# Side-chain edits in a nanobody designed against an Enhancer of rudimentary family protein

An aspartate projects from a helix of the target, a eukaryotic Enhancer of rudimentary family protein, with tyrosines and further acidic residues close by. Around it, the binding site extends over an adjoining loop and onto a second helix bearing leucine and methionine. The binder is a 113-residue nanobody (VHH), numbered sequentially and not by an antibody scheme.

Target sequence: MSHPRDNRSSYQTQQAGHRSGPRKEKVQKHTIVLVQFTADRKTRTYSDFESVGAAMEGILKLYEQKLKTMNPSAARITYDIKDLYDYIDSLVDMSCMVYNPELQAYNPFNKDWIKQRLLVQLKKMAGQRA

Starting nanobody: QVQLQESGGGLVQPGGSLRLSCAASGTDSIIPFMGWYRQAPGKERELVASILSSGLAFYAESVEGRFTISRDNVKNTLYLQMNSLKPEDTAMYYCRDLLSGSWGQGTQVTVSS

The two are predicted to dock like this:
Amino acid sequence: MSHPRDNRSSYQTQQAGHRSGPRKEKVQKHTIVLVQFTADRKTRTYSDFESVGAAMEGILKLYEQKLKTMNPSAARITYDIKDLYDYIDSLVDMSCMVYNPELQAYNPFNKDWIKQRLLVQLKKMAGQRA
Amino acid sequence: QVQLQESGGGLVQPGGSLRLSCAASGTDSIIPFMGWYRQAPGKERELVASILSSGLAFYAESVEGRFTISRDNVKNTLYLQMNSLKPEDTAMYYCRDLLSGSWGQGTQVTVSS
Repeated sequence: MSHPRDNRSSYQTQQAGHRSGPRKEKVQKHTIVLVQFTADRKTRTYSDFESVGAAMEGILKLYEQKLKTMNPSAARITYDIKDLYDYIDSLVDMSCMVYNPELQAYNPFNKDWIKQRLLVQLKKMAGQRA
Repeated sequence: QVQLQESGGGLVQPGGSLRLSCAASGTDSIIPFMGWYRQAPGKERELVASILSSGLAFYAESVEGRFTISRDNVKNTLYLQMNSLKPEDTAMYYCRDLLSGSWGQGTQVTVSS
């Protein structure tokens, strides 16, 4: 389900740009997220996930936890997509590697691709939370 | 490395207003998450307000409705408008980049008759 929304505020935009057909949406692809948070090379790290969606959810949870940790008394944490994108841009480096079983190799993706996938994931999670 | 410099503190009577500023330097990119803290003598620093790059803001309950945090992303400057000041607002006020943890040197606010 890659449609943005089926809720009451229904701005039903046609979802051009889903490359995956129905079968591709069912295929789980091992995904590695690589990050360097600051100029200090010791802040390089990685995490792996069972799918692209899980990786995007992991990134969102990391960001949301950062907001929560810095605002522990706030009853609710909210943010705009611009805030998330500015956070991603503040990272010294970020990329992900997505396994392609036909090539038996990982395809690399940059921050711009990750931002687009994060927007898709946010829309999906908003539908699940509603 | 981000450097932060606060200004605008001073002595003011109860009910008065002050506007604090914090100039950020050492970076050309938008700082994603900034905040104001305060520390009264003998107490720990406490978060007063924080703000995201979009302008979405969060406030401590003790200042909500009286203080307004804002930012200018072009100038890389953070502001705190403090209205209806009370003696319990007396503290050293600090600007902070909440992701890097960098602090400014602080500006004193004293609310006294």

In the starting model, the binder's CDR2 loop meets that aspartate, target Asp83, along with target Tyr79 and Asp86. CDR1 and CDR3 lie against target Leu67, Met70 and Tyr87, and framework Leu47 touches target Asn71.

Nothing here is measured in a laboratory: the structures are predicted, and every outcome is a computed judgement of the interface. Each candidate is built on and compared with the baseline, the best design up to that point.

## 1. S54E

S54E, in CDR2, scores far below the baseline. Binder Ser54 hydrogen-bonds to target Asp83 through both its backbone and its hydroxyl, whereas the candidate has no reliable modelled pose. Glutamate is longer, cannot donate a side-chain hydrogen bond when ionized, and brings negative charge toward target Asp80 and Asp83. Lost bonding and charge repulsion are both likely causes, and Ser54 stays.

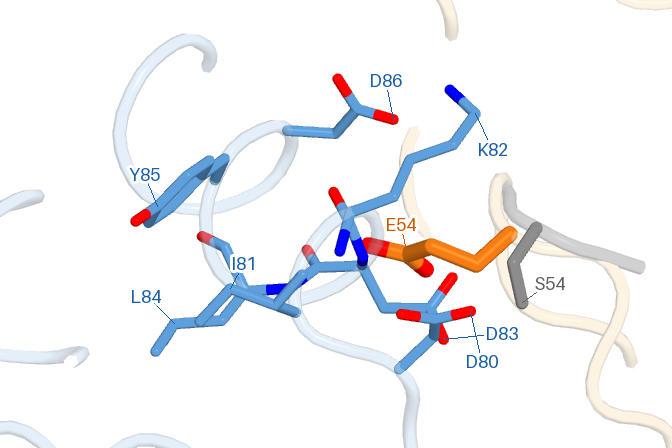
S54E laid onto the baseline pose near target Asp80, Asp83 and Asp86, with the old side chain in gray, the new one in orange and target residues in blue. Throughout, dashed lines are the polar contacts of just the one model drawn; some don't hold up in repeat predictions, and the text doesn't count them.

## 2. L52V+L56V

Predicted affinity decreases sharply with the CDR2 pair L52V+L56V. In the baseline, both binder leucines rest against target Tyr79, and Leu52 also touches target Asp83. With the valines, the nanobody cannot be placed with confidence. Valine remains hydrophobic but is a carbon shorter and branches next to the backbone, so it may fall short of the tyrosine ring. The effects of the two edits cannot be separated, and neither is kept.

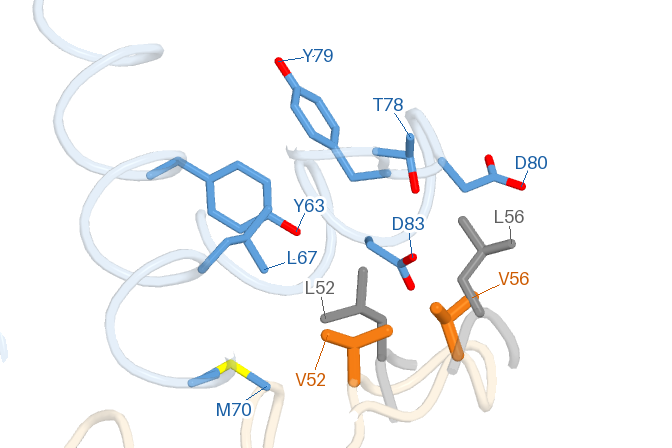
L52V+L56V shown with target residues including Tyr79, Asp80 and Asp83.

## 3. L56Q+F58D

L56Q+F58D, also in CDR2, is predicted to be highly damaging. Binder Leu56 lies on target Tyr79, while binder Phe58 covers Asn71 and Ile77 in the target's loop. The candidate yields no dependable binding geometry. Exchanging the aromatic ring for a small carboxylate plausibly removes nonpolar cover from that loop, although the glutamine may contribute too. The baseline is unchanged.

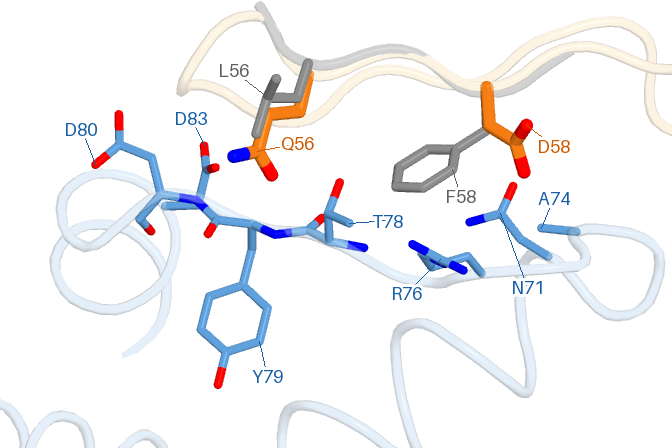
L56Q+F58D superimposed on the baseline pose, with target Asn71, Ala74, Thr78 and Tyr79 among the residues drawn.

## 4. L99D

The CDR3 edit L99D causes a large decrease in predicted affinity. Binder Leu99 sits against the ring of target Tyr87, and no convincing pose emerges with aspartate in its place. Although target Lys66 is nearby, any attraction to it appears insufficient. The likely problem is that a short, strongly hydrated carboxylate makes a poor partner for an aromatic surface. Leu99 is retained.

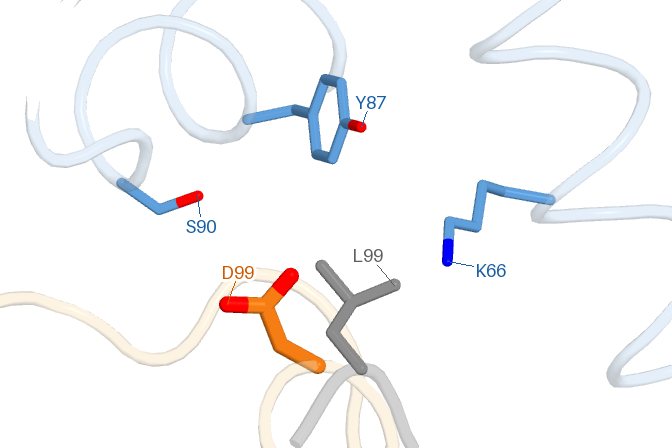
L99D placed on the baseline pose beside target Lys66, Tyr87 and Ser90.

## 5. L56F

With L56F in CDR2, the candidate scores well below the baseline. Binder Leu56 contacts target Tyr79, and the phenylalanine keeps that contact while spreading onto target Thr78 and Asp80. The wider footprint does not itself explain the large loss. One possibility is that the rigid ring covers polar groups, including the Asp80 carboxylate, without offering them a hydrogen bond. The edit is dropped.

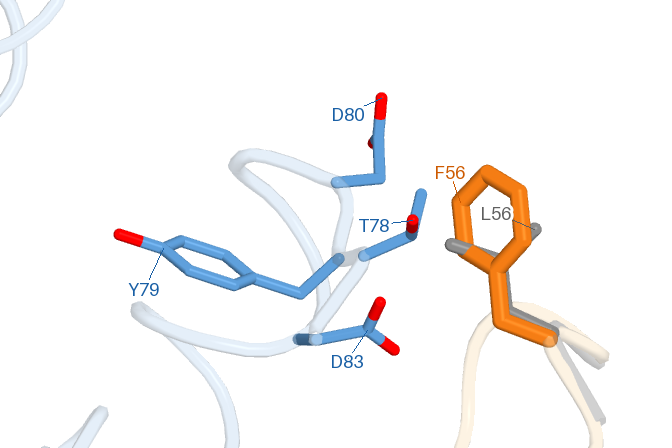
L56F alongside target Thr78, Tyr79, Asp80 and Asp83.

## 6. P32W+L52H

Combining P32W in CDR1 with L52H in CDR2 is predicted to be severely damaging. Binder Pro32 nestles against Asp86, Tyr87 and Ser90 on the target helix, and binder Leu52 meets target Tyr79 and Asp83. The candidate's placement is uncertain, so its contacts cannot be read. Tryptophan may be too bulky for the proline's space, and histidine puts a polar ring where an aliphatic chain fitted. Either could be responsible, and both are discarded.

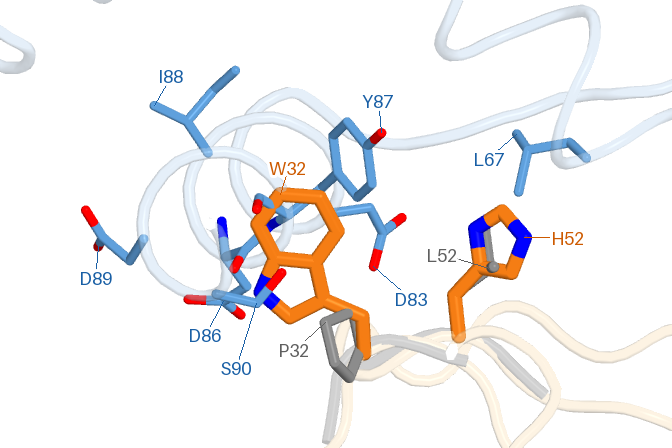
P32W+L52H overlaid on the baseline pose, with target Asp83, Asp86, Tyr87 and Ser90 among the residues shown.

## 7. L56I+L98I

L56I in CDR2 and L98I in CDR3 together score far below the baseline. The original binder leucines touch target Tyr79 and Met70, respectively, but the isoleucine version has no trustworthy pose. Isoleucine matches leucine in size and nearly in hydrophobicity, which points to shape as the cause. Branching closer to the backbone may misdirect the side chain or strain the loop at either position. Neither edit is carried forward.

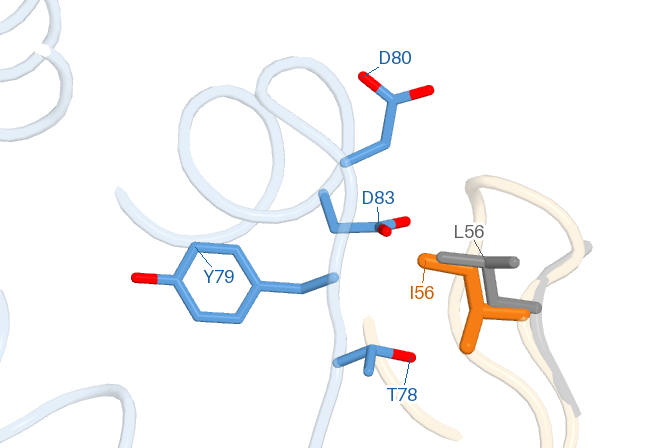
The L56I edit set onto the baseline pose near target Thr78, Tyr79, Asp80 and Asp83.

## 8. L98M

Predicted affinity increases with L98M in CDR3. Binder residue 98 contacts target Met70 both before and after the edit, so the gain involves no new partner for this side chain. Methionine is unbranched and flexible, with a polarizable sulfur, and may settle against the target's methionine more closely than leucine does. The contacts alone do not establish this. L98M becomes part of the baseline.

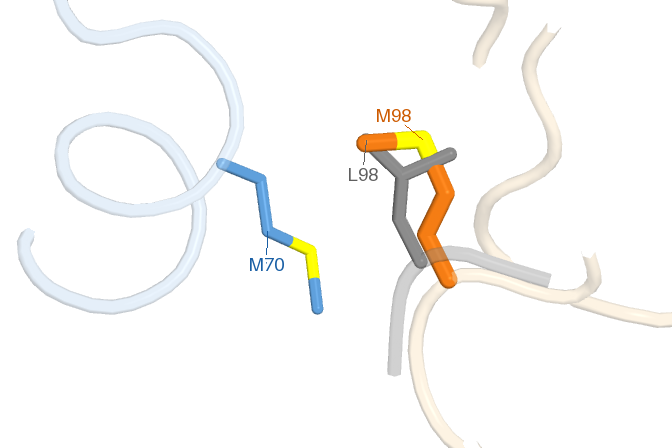
L98M next to target Met70.

## 9. F58G

F58G, in CDR2, lowers predicted affinity steeply. In the current baseline, binder Phe58 leans on target Asn71 and Ala74, and with glycine there is no well-defined pose. Removing the side chain gives up that packing and may also loosen the binder's backbone. This single edit supports a role for the ring and is consistent with the loss in candidate 3, which also removes it. Phe58 remains.

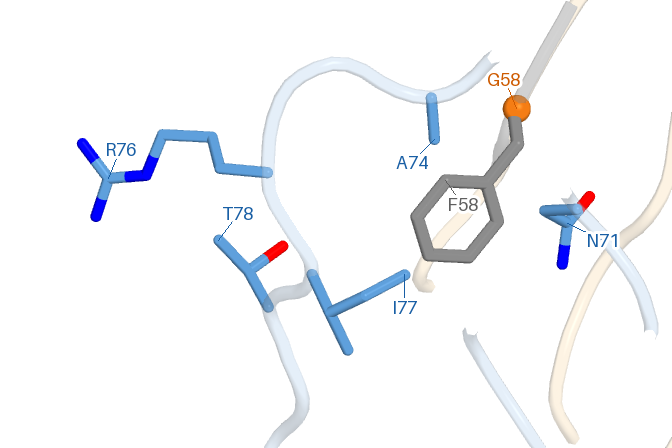
F58G mapped onto the baseline pose, facing target Asn71, Ala74, Arg76, Ile77 and Thr78.

## 10. P32E+L52F

The candidate carrying P32E in CDR1 and L52F in CDR2 scores far below the baseline. Binder Pro32 adjoins target Asp86, Tyr87 and Ser90, and binder Leu52 lies against target Tyr79 and Asp83. No credible pose is found after the edits. Glutamate would place a negative charge beside target Asp86, while phenylalanine may crowd the leucine's space. The loss belongs to the pair, and the baseline stands.

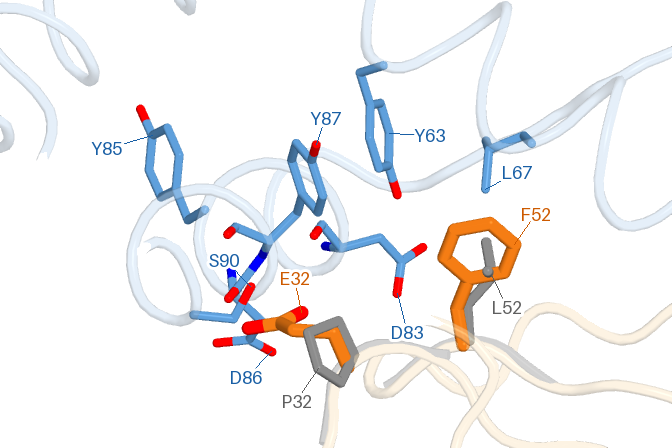
P32E+L52F laid over the baseline pose, with target residues including Leu67, Asp83, Asp86 and Tyr87.

## 11. P32L+L52I

P32L+L52I, at the same CDR1 and CDR2 positions, is predicted to be strongly damaging. The baseline contacts of binder Pro32 with the target helix and binder Leu52 with target Tyr79 and Asp83 give way to an unresolved pose. Both replacements are nonpolar, so hydrophobicity alone does not appear sufficient. The proline's backbone constraint, the leucine's shape or both may matter, and the edits are set aside.

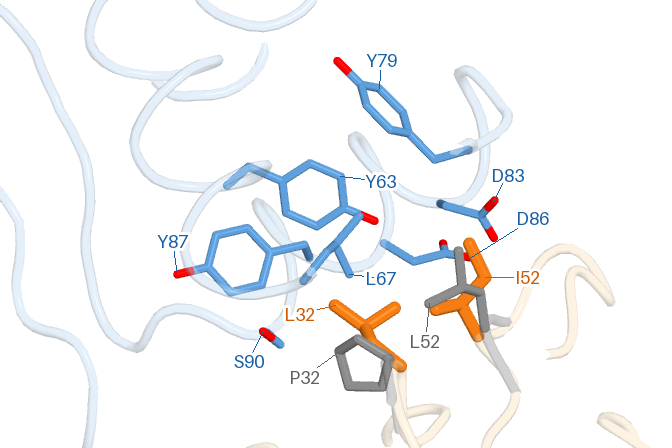
P32L+L52I positioned on the baseline pose near target Tyr79, Asp83, Asp86, Tyr87 and Ser90.

## 12. F33Y+L56R

F33Y in CDR1 together with L56R in CDR2 is predicted to be advantageous. Binder Tyr33 keeps the phenylalanine's contacts with target Leu67 and Met70. At binder position 56, the leucine's contact with target Tyr79 is replaced: arginine lies along target Thr78, hydrogen-bonds to it and forms a salt bridge with target Asp80. Binder Ser54 also comes into contact with Asp80.

A long, positively charged hydrogen-bond donor suits this acidic edge chemically, and it offers the polar partnership that phenylalanine lacks in candidate 5. Neither edit is tested alone, however, so the gain cannot be assigned to arginine. Both enter the baseline.

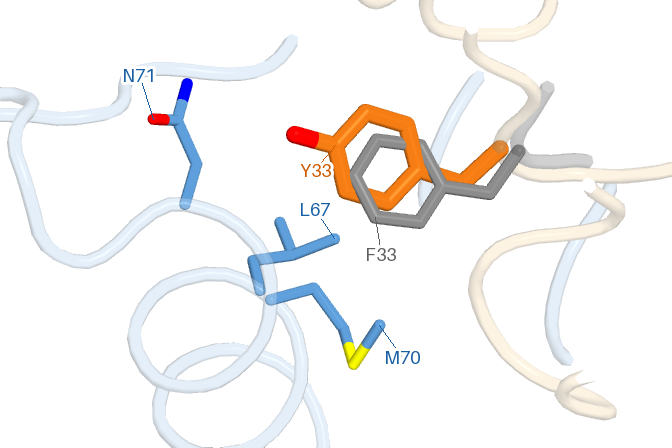
The F33Y edit with target Leu67, Met70 and Asn71.

## 13. M98F

M98F, in CDR3, scores below the baseline. Like the methionine, binder Phe98 touches target Met70, and it additionally reaches target Thr69. Elsewhere, binder Tyr33 gains a hydrogen bond to target Asn71. These added contacts do not account for the decline. Since methionine also scores above leucine here, a flexible, unbranched chain may fit this surface better than a rigid or branched one. Met98 is kept.

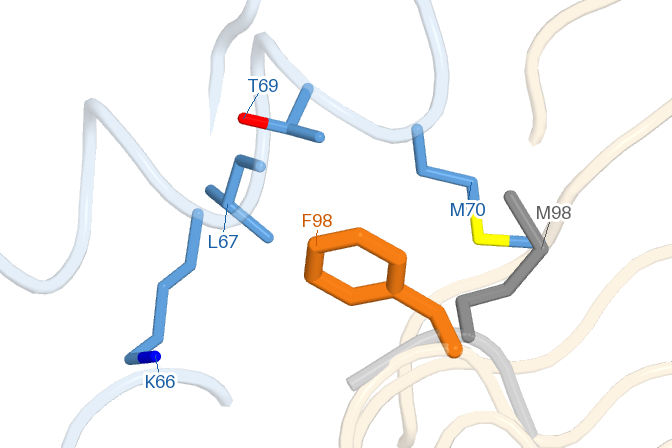
M98F beside target Lys66, Leu67, Thr69 and Met70.

## 14. P32I

Predicted affinity decreases with P32I in CDR1. The isoleucine keeps the proline's contacts with target Asp86 and Tyr87 but misses target Ser90. Binder Ile30 and Ser53 no longer pack against target Asp86, and Ser53 loses its backbone hydrogen bond to target Asp83. In exchange, binder Tyr33 hydrogen-bonds to target Asn71 and binder Arg56 lies closer against target Asp80.

The spread of these changes suggests that the compact proline helps seat both CDR1 and CDR2 on the helix. That reading also fits the paired candidates with tryptophan, glutamate or leucine at this position. Pro32 stays in the baseline.

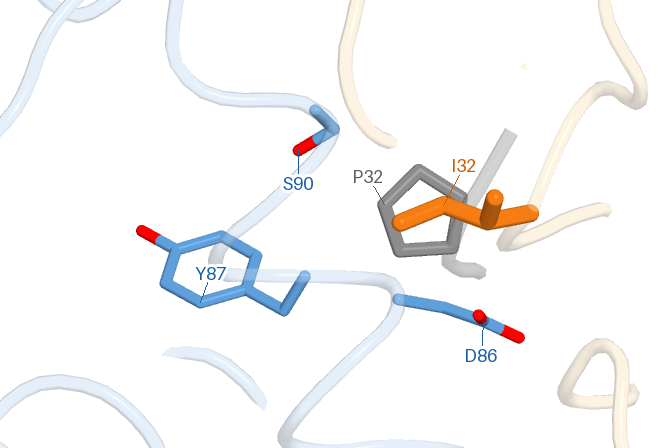
P32I against target Asp86, Tyr87 and Ser90.

## 15. S100G

The CDR3 edit S100G scores above the baseline. Neither serine nor glycine at binder position 100 has a persistent contact with the target, so the contacts leave the gain unexplained. Glycine permits backbone angles that other residues disfavor, and it might help the neighboring binder Met98 and Leu99 settle into place. The edit is carried forward.

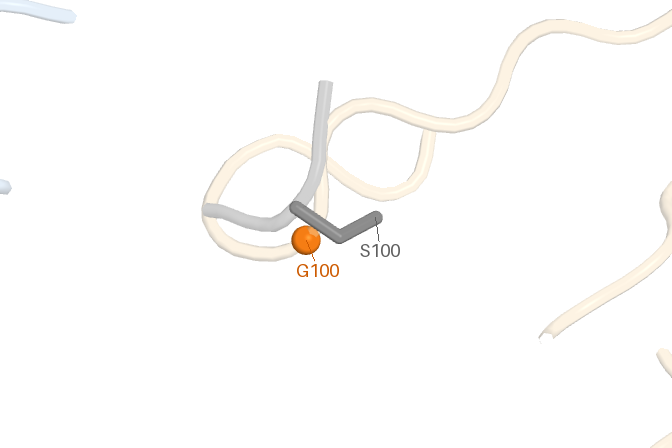
S100G, with no target residue near enough to be drawn.

## The resulting design

The best design overall is candidate 15, which carries F33Y+L56R+L98M+S100G. It scores far above the starting nanobody and has a confidently predicted interface, though whether it actually binds is unknown.

Final nanobody: QVQLQESGGGLVQPGGSLRLSCAASGTDSIIPYMGWYRQAPGKERELVASILSSGRAFYAESVEGRFTISRDNVKNTLYLQMNSLKPEDTAMYYCRDMLGGSWGQGTQVTVSS

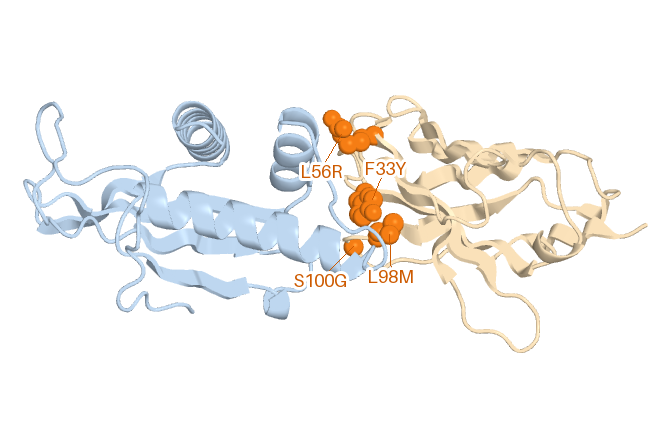
The whole final complex, with the target in pale blue, the binder in pale orange and the side chains that differ from the start as orange spheres.

## What the predictions favor against this target

At the target's acidic patch, the predictions favor hydrogen-bond donors from CDR2. In the final model, binder Ser53 bonds to target Asp83 and Asp86, and binder Ser54 to target Asp80 and Asp83. Binder Arg56 engages target Thr78 and Asp80, although its predicted benefit is seen only together with Tyr33, and Ser53 is never varied.

Around this polar center, they favor nonpolar side chains of particular shapes. The binder needs a compact proline at 32 against target Tyr87 and Ser90, an aromatic ring at 58 on the target loop near Ile77, and a flexible methionine at 98 on target Met70. Binder Leu99 covers target Lys66 and Tyr87, and binder Tyr33 covers target Leu67 and Met70. Leucine is the safest choice at binder position 52, against target Tyr79 and Asp83, though its replacements are all tested in pairs. Glycine is preferred to serine at binder position 100, just outside the interface.

The predictions argue against acidic side chains at binder positions 54 and 99, phenylalanine at 56 or 98, and loss of Pro32 or the Phe58 ring. Valine or isoleucine in place of the interface leucines also warrants caution, since every pair containing such a swap scores far lower. On this surface, matching shape and charge appears to count for more than enlarging the footprint.